Student: Which surface of the target does the binder cover?

Tutor: The target is a bacterial MIP18 family-like domain-containing protein. The binder, a 67-residue minibinder, lays two helices across a patch of loops and neighbouring helices, where nonpolar side chains mix with charged ones.

Student: Here is the target sequence: MEKREILEILKRVYDPDYVDQSIVDMGLVSEEDITIKDQEIQIAYGLTAPMCPFSAAIGLMIQYAIEKKLGLPVTVRLKEEHRQAGVMEEVLKDPQKCQELISKLHEFGIMERCVRL

And here is the starting binder: MSEEERERKIRRAIEFAQELGQPYLELLYRMAEEAERSGDPEAIREVRRDFRSFFRSIRRFIENMLN

Structure prediction before any mutation:
Amino acid sequence: MEKREILEILKRVYDPDYVDQSIVDMGLVSEEDITIKDQEIQIAYGLTAPMCPFSAAIGLMIQYAIEKKLGLPVTVRLKEEHRQAGVMEEVLKDPQKCQELISKLHEFGIMERCVRL
Amino acid sequence: MSEEERERKIRRAIEFAQELGQPYLELLYRMAEEAERSGDPEAIREVRRDFRSFFRSIRRFIENMLN
């Protein structure tokens, strides 16, 4: 498993507001933002706006796409230059909260529209 | 879809958007208090821009869930 294989999966993940460009096409994540250690994948990603209320949703979609395709544990973090990185980290550390958010992303069709595997 | 089902979907979409946005809204309020305390006009302008961007994103996300 190589960083390029992970990047190809991420090319199938989209921001809900940008239906024609993946998060890779938009430059929100690149090969250098991917770390693979002991079969654990870590991904840093960016946002299109300085204060995006839905940054956690994008992170969860990244986790979902890679876990579904590769079956490996994935940790996501918002790049530190974004002021909301600390807030997003707290949301993503709560497993029950993440399950609730993932369930709602499916309910409203966001996951299906934005994760096009 | 019935009118009641449509209204329920709208309420659930608004609730979801509020749930996603609340932690960031709280951060914005803290940043606004700091900017006002500093008296720095650039910091105040930046916070106002951040509030506008935040609410525009909330509105757009709700619209995407309902379309």
């Amino acid at each position: 498993m190589e960083k390029r294989e992970i990047l190809e999966i991420l090319k199938r993940v989209y921001d809900p507001d940008y239906v024609d460009q993946s998060i890779v096409d938009m430059g929100l994540v690149s090969e250098e933002d991917i770390t693979i250690k002991d079969q654990e994948i870590q991904i840093a990603y960016g946002l299109t706006a300085p204060m995006c209320p839905f940054s956690a949703a994008i992170g969860l979609m990244i986790q979902y796409a890679i876990e579904k395709k590769l079956g490996l544990p994935v940790t996501v973090r918002l790049k530190e230059e974004h002021r909301q990185a600390g807030v997003m980290e707290e949301v993503l550390k709560d497993p029950q909260k993440c399950q609730e958010l993932i369930s709602k992303l499916h309910e409203f069709g966001i996951m299906e529209r934005c994760v096009r595997l | 879809m019935s009118e009641e089902e449509r209204e329920r979907k709208i309420r659930r979409a608004i609730e979801f958007a509020q749930e996603l946005g609340q932690p960031y809204l709280e951060l914005l309020y803290r940043m606004a208090e700091e900017a006002e305390r500093s008296g720095d006009p650039e910091a105040i302008r930046e916070v106002r821009r951040d509030f506008r961007s935040f609410f525009r994103s909330i509105r757009r996300f709700i619209e995407n869930m309902l379309n």

What kind of evidence do we have?

Tutor: The structures, and every verdict on whether a substitution helps, hurts or preserves binding, are computed rather than measured. Each trial changes one binder residue in the working design, meaning the best so far, and is compared with that design.

Student: What does P23D do?

Tutor: It ranks worse. On helix 1, the proline only grazes target V87 and V91, while aspartate forms a salt bridge with target K97. Binder A13 and M65 also lose contact with target F108. A charge beside those nonpolar valines may cost more than the salt bridge repays, and the starting design stays.

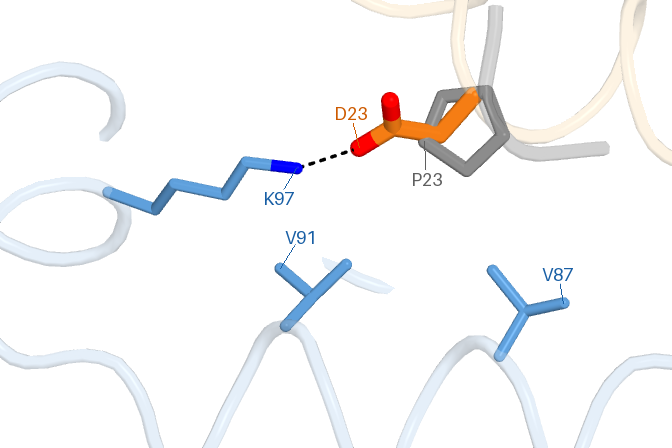
P23D is shown with the old side chain in gray, the new one in orange, and target V87, V91 and K97 in blue. Throughout, dashed lines are the polar contacts of just the one model drawn; the text counts only contacts that most of the models share.

Student: How about N64V, on helix 2?

Tutor: The modelled interface improves, and V64 enters the working design. Asparagine's hydrogen bond to target D17 goes, the backbone hydrogen bond to target R113 remains, and binder P23 settles against target V87. A compact nonpolar residue may suit this spot, though the contacts alone don't explain the gain.

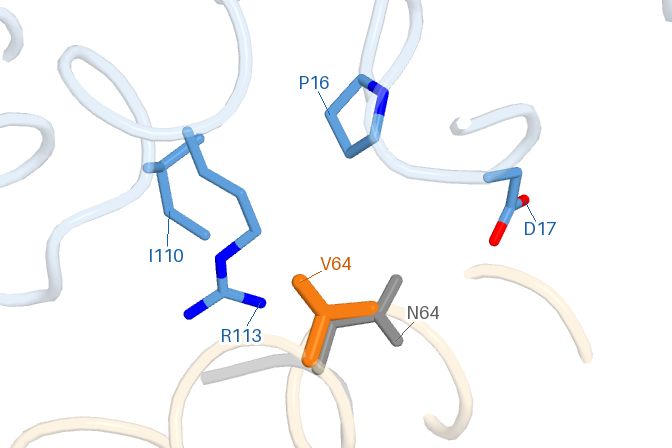
N64V is shown with target P16, D17, I110 and R113.

Student: What happens with L28F?

Tutor: It ranks about the same, so leucine stays. Either side chain reaches from helix 1 to target M51. With phenylalanine, binder E34 gains a salt bridge to target R83, but binder P23 and L27 lose their packing against target V87. The larger ring seems to redistribute contacts without a net benefit.

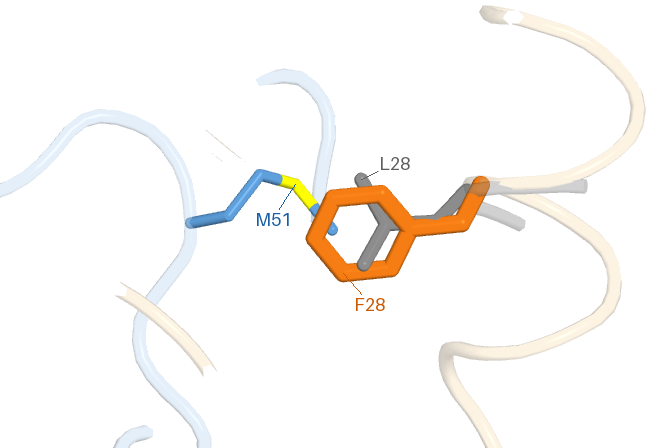
L28F is shown beside target M51.

Student: And I58V?

Tutor: Predicted binding is essentially unchanged. Isoleucine on helix 2 rests against target P53, which valine, a carbon shorter, hardly reaches. That bit of packing appears dispensable, although the working design keeps I58.

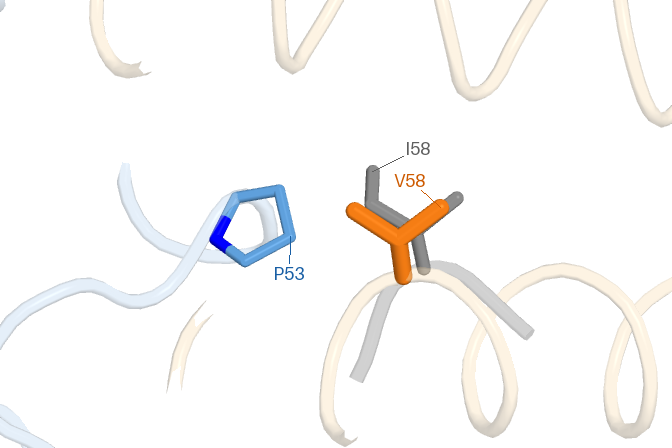
I58V is shown beside target P53.

Student: How does F16W fare?

Tutor: This substitution is predicted to impair binding and is dropped. Phenylalanine on helix 1 nestles among target L101, K104, L105 and F108. Tryptophan keeps most of these but trades target L101 for I110, and binder E19 loses its salt bridge to target K97. The larger ring probably fits less well against this target helix.

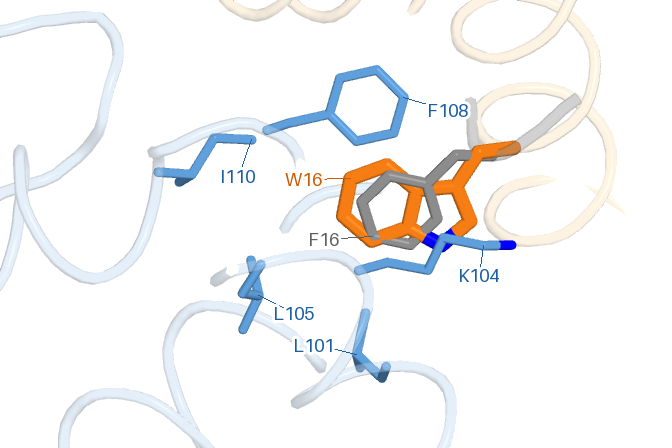
F16W is shown among target L101, K104, L105, F108 and I110.

Student: What comes of R60K?

Tutor: The ranking holds about level, and arginine remains. On helix 2, arginine both packs against target D17 and forms a salt bridge with it, whereas lysine keeps only the packing. Elsewhere, target R83 loses its salt bridge to binder D50 and gains one to binder E34. These charge pairings look fairly adaptable.

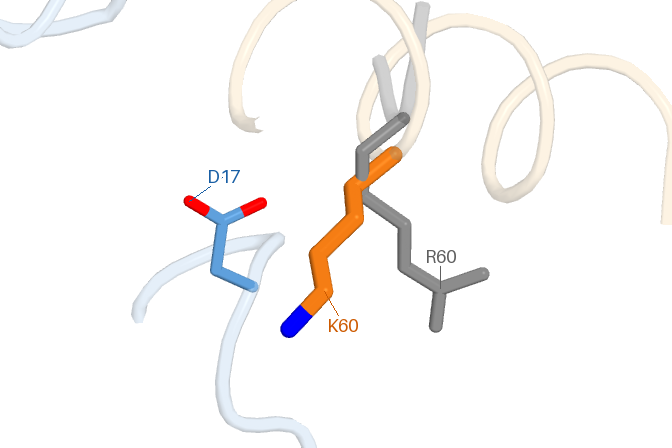
R60K is shown beside target D17.

Student: What about R12G?

Tutor: By the model, it is about as likely to bind. The salt bridge from helix 1 to target E107 disappears, and glycine merely brushes target F108. That suggests the bridge contributes little, as is common for charge pairs exposed to water. The working design retains R12.

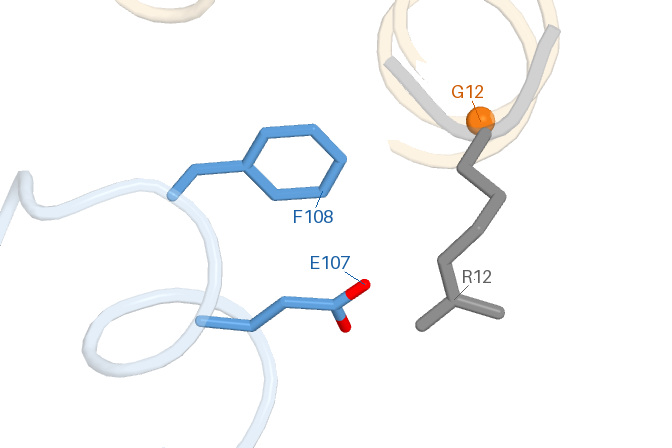
R12G is shown with target E107 and F108.

Student: And K9G, on the same helix?

Tutor: It ranks far worse and is discarded. Lysine lies against target F108, while glycine makes no lasting target contact, and binder R60 loses its salt bridge to target D17. Glycine's flexibility may destabilize the helix here. Since glycine is tolerated at binder position 12, that is tentative, and the contacts don't account for so large a drop.

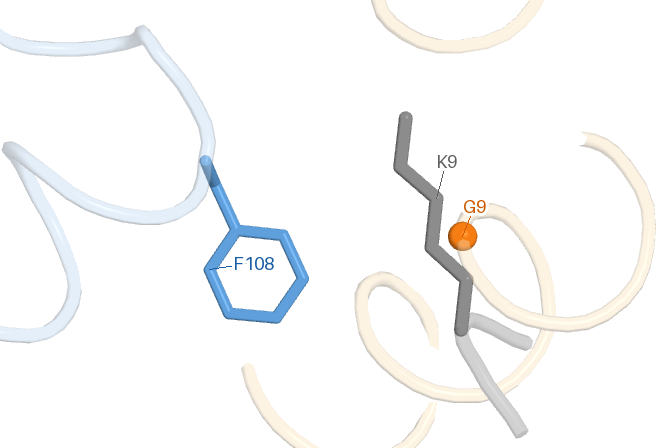
K9G is shown beside target F108.

Student: What does Y24T do?

Tutor: It is predicted to improve binding and is carried forward. Tyrosine on helix 1 touches target M51, S55, Q84 and V87, with a hydrogen bond to S55. Threonine stays against target M51 and Q84 and hydrogen-bonds to Q84 instead. Binder R12, F16 and A17 gain packing against target F108, I110 and F54, respectively, although binder K9 leaves target F108. The smaller side chain may let the helix seat better.

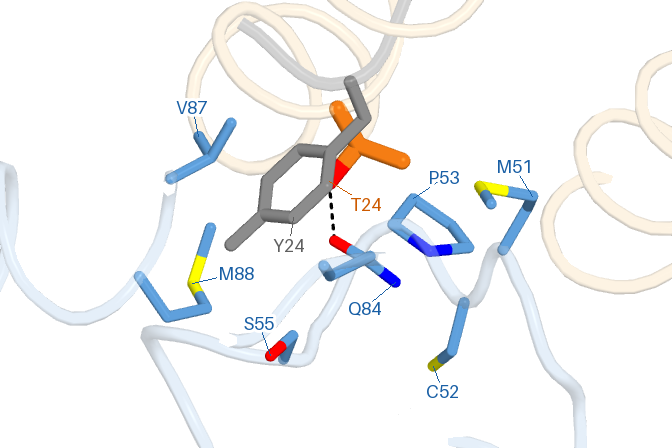
Y24T is shown with nearby target residues, including M51, S55, Q84 and V87.

Student: How does the A17Y trial go?

Tutor: The modelled interface deteriorates, so alanine stays. On helix 1 it already meets target F54. Tyrosine adds target I110, but on helix 2, binder R60 and V64 both lose their packing against target D17. I infer that extra bulk here disturbs the fit of the other helix.

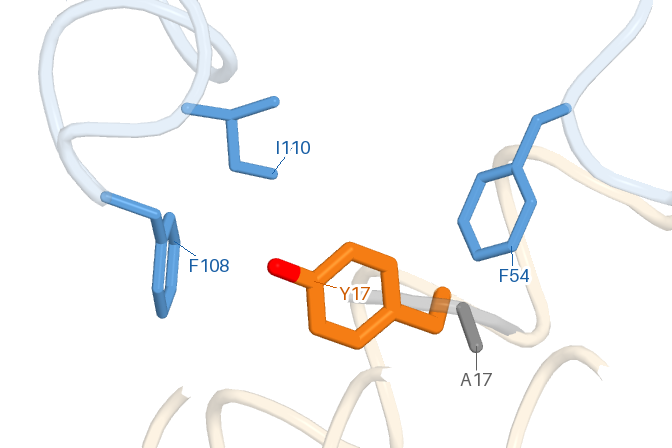
A17Y is shown with target F54, F108 and I110.

Student: What is the result of R12M?

Tutor: There is no real change in rank, and it isn't adopted. In the working design, arginine now leans on target F108, and methionine does likewise. The positive charge seems unnecessary for that contact.

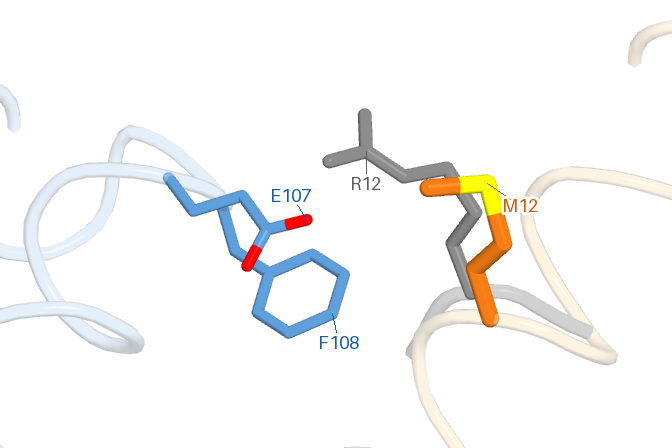
R12M is shown with target E107 and F108.

Student: And R12F?

Tutor: Predicted binding stays much the same. Phenylalanine also lies against target F108, and binder E46 gains packing against target R83. With glycine, methionine and phenylalanine all roughly matching arginine, binder position 12 looks permissive. R12 remains.

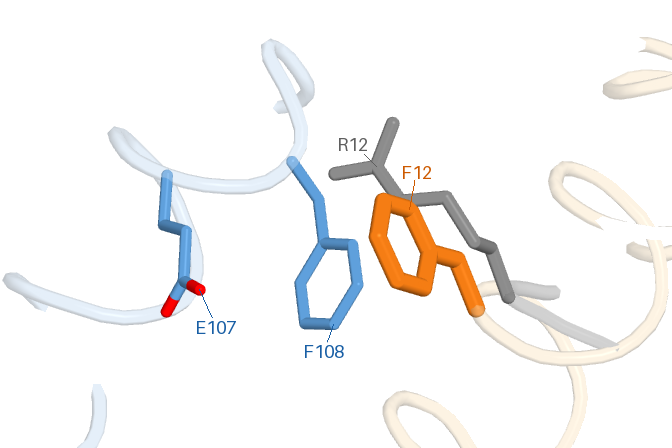
R12F is shown with target E107 and F108.

Student: What about L27F?

Tutor: The model makes it more likely to bind, and F27 joins the working design. Leucine on helix 1 contacts target M51, Q84 and V87. Phenylalanine keeps them and adds target R83, whose long side chain can pack well against a flat ring. Binder G21 also gains a backbone-to-backbone hydrogen bond with target P53, and binder S57 a hydrogen bond to target D17. The ring plausibly fills this patch more fully.

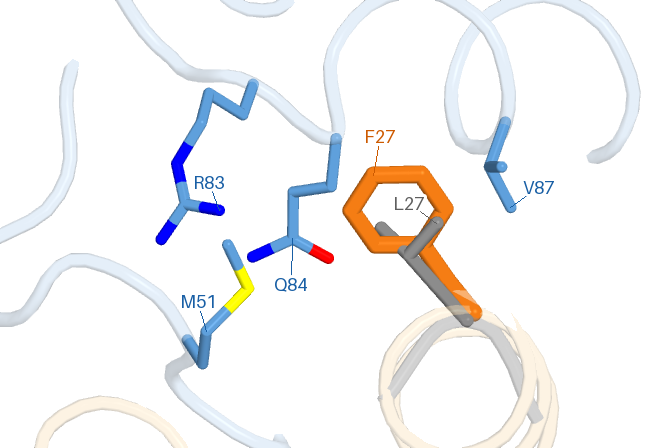
L27F is shown among target M51, R83, Q84 and V87.

Student: How does V64R fare?

Tutor: It ranks worse, so valine is kept. By now valine sits against target D17 and V19, whereas arginine only skims target P16, D17 and R113. Binder S57 also loses its hydrogen bond to target D17. Despite the nearby negative charge, no salt bridge forms, and a long, flexible side chain seems a poor replacement for compact packing.

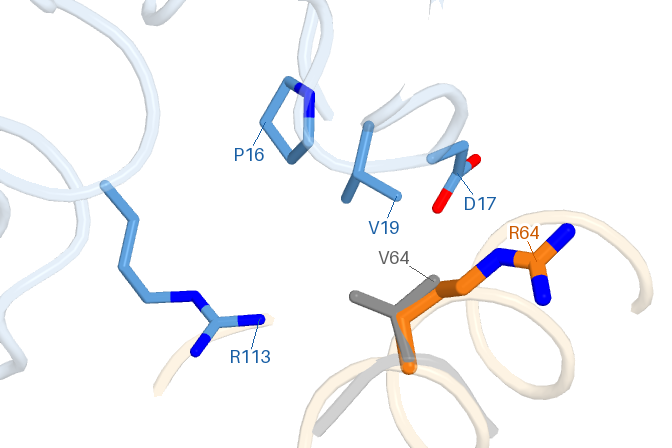
V64R is shown with target P16, D17, V19 and R113.

Student: What happens with D50E?

Tutor: The modelled interface is about as good as before, and D50 stays. Aspartate on helix 2 touches target M51 and forms a salt bridge with target R83. The longer glutamate gives up that bridge and lies against target P50 and M51. Helix 1 both gains and loses contacts, so the changes may offset one another.

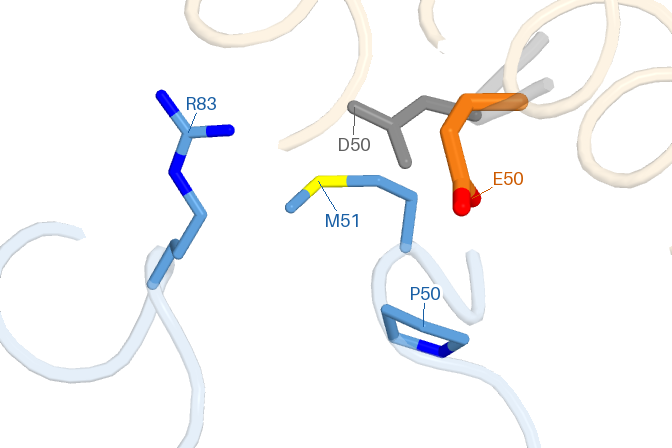
D50E is shown with target P50, M51 and R83.

Student: And S57Q?

Tutor: It ranks roughly level and is left out. Serine on helix 2 hydrogen-bonds to target D17 and touches target P53. Glutamine bonds to the backbone of target P50 instead, and packs against target C52 and P53. Meanwhile binder T24 loses its hydrogen bond to target Q84. This looks like an even exchange of polar contacts.

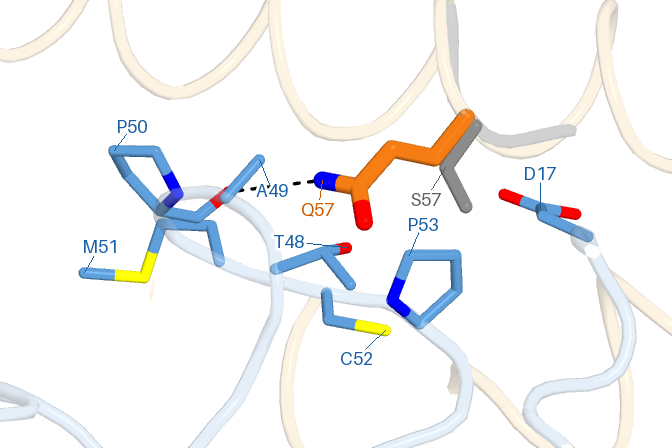
S57Q is shown with nearby target residues, including D17, P50, C52 and P53.

Student: What does V64Y do?

Tutor: By the model, this version is less likely to bind, so V64 remains. Tyrosine keeps valine's packing against target D17 and V19 and adds hydrogen bonds, to the backbone of target D17 and through its own backbone to target R113. However, binder G21 loses its backbone bond to target P53. Taken with the arginine result, this suggests that bulk here unsettles the wider fit, even when local contacts increase.

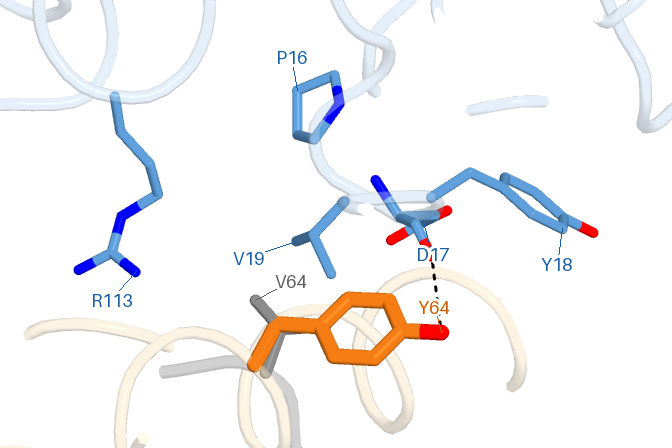
V64Y is shown with target P16, D17, Y18, V19 and R113.

Student: How about R60P?

Tutor: The prediction hardly moves. Arginine now lies against target D17 and Y18, and proline keeps only D17. Binder S53 gains a hydrogen bond to the backbone of target M51, while binder E19 loses a salt bridge to target K104. Proline usually strains a helix, and the contacts don't explain why it is tolerated. The working design keeps R60.

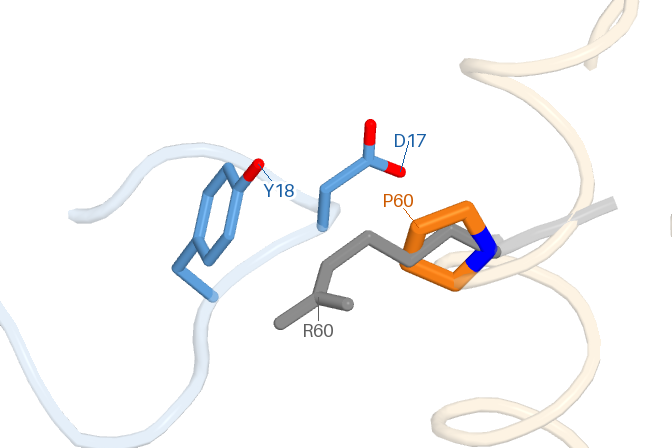
R60P is shown with target D17 and Y18.

Student: What comes of L20A?

Tutor: It ranks better and is adopted. Leucine on helix 1 reaches target A57, L101 and K104, while alanine sits against target F54. Binder R12 gains a hydrogen bond to the backbone of target E107, binder E15 meets target F108, and binder M65 meets target R113. Some polar links go, including binder S57's bond to target D17. Removing bulk may allow a better overall seating.

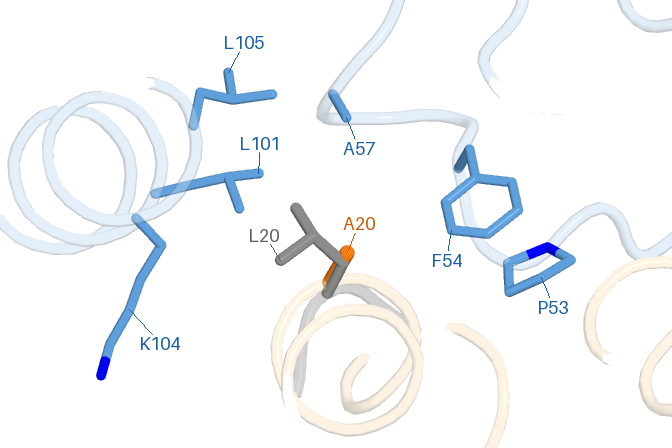
L20A is shown with target P53, F54, A57, L101, K104 and L105.

Student: Where does that leave the design?

Tutor: The overall best carries N64V, Y24T, L27F and L20A. It ranks far better than the start, and its interface is predicted with confidence. Its sequence is: MSEEERERKIRRAIEFAQEAGQPTLEFLYRMAEEAERSGDPEAIREVRRDFRSFFRSIRRFIEVMLN

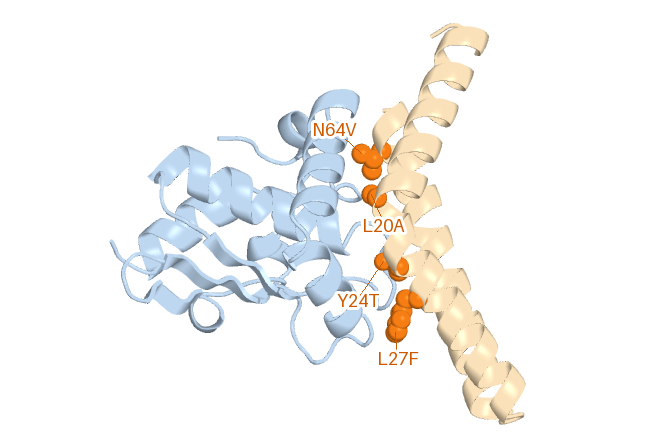
The final complex is shown with the target in pale blue, the binder in pale orange, and the side chains changed by L20A, Y24T, L27F and N64V as orange spheres.

Student: So what does this target want from a binder?

Tutor: The predictions favor a mostly nonpolar face with carefully matched side-chain sizes. On helix 1, that means phenylalanine at 16, against target F54, K104, L105, F108 and I110, and at 27, against target M51, R83, Q84 and V87. Between them, small residues do best: alanines at 17 and 20 over target F54, and threonine at 24 bonding to target Q84. Binder G21 adds a backbone bond to target P53.

On helix 2, they favor compact valine at 64, beside target D17 and V19. Binder F54, F61 and M65 also supply packing, though no trial tests them. Binder positions 12, 28, 50, 57, 58 and 60 tolerate the alternatives tried, and several salt bridges appear expendable. What the predictions disfavor in the binder is tryptophan at 16, tyrosine at 17, arginine or tyrosine at 64, aspartate at 23 and, most strongly, glycine at 9.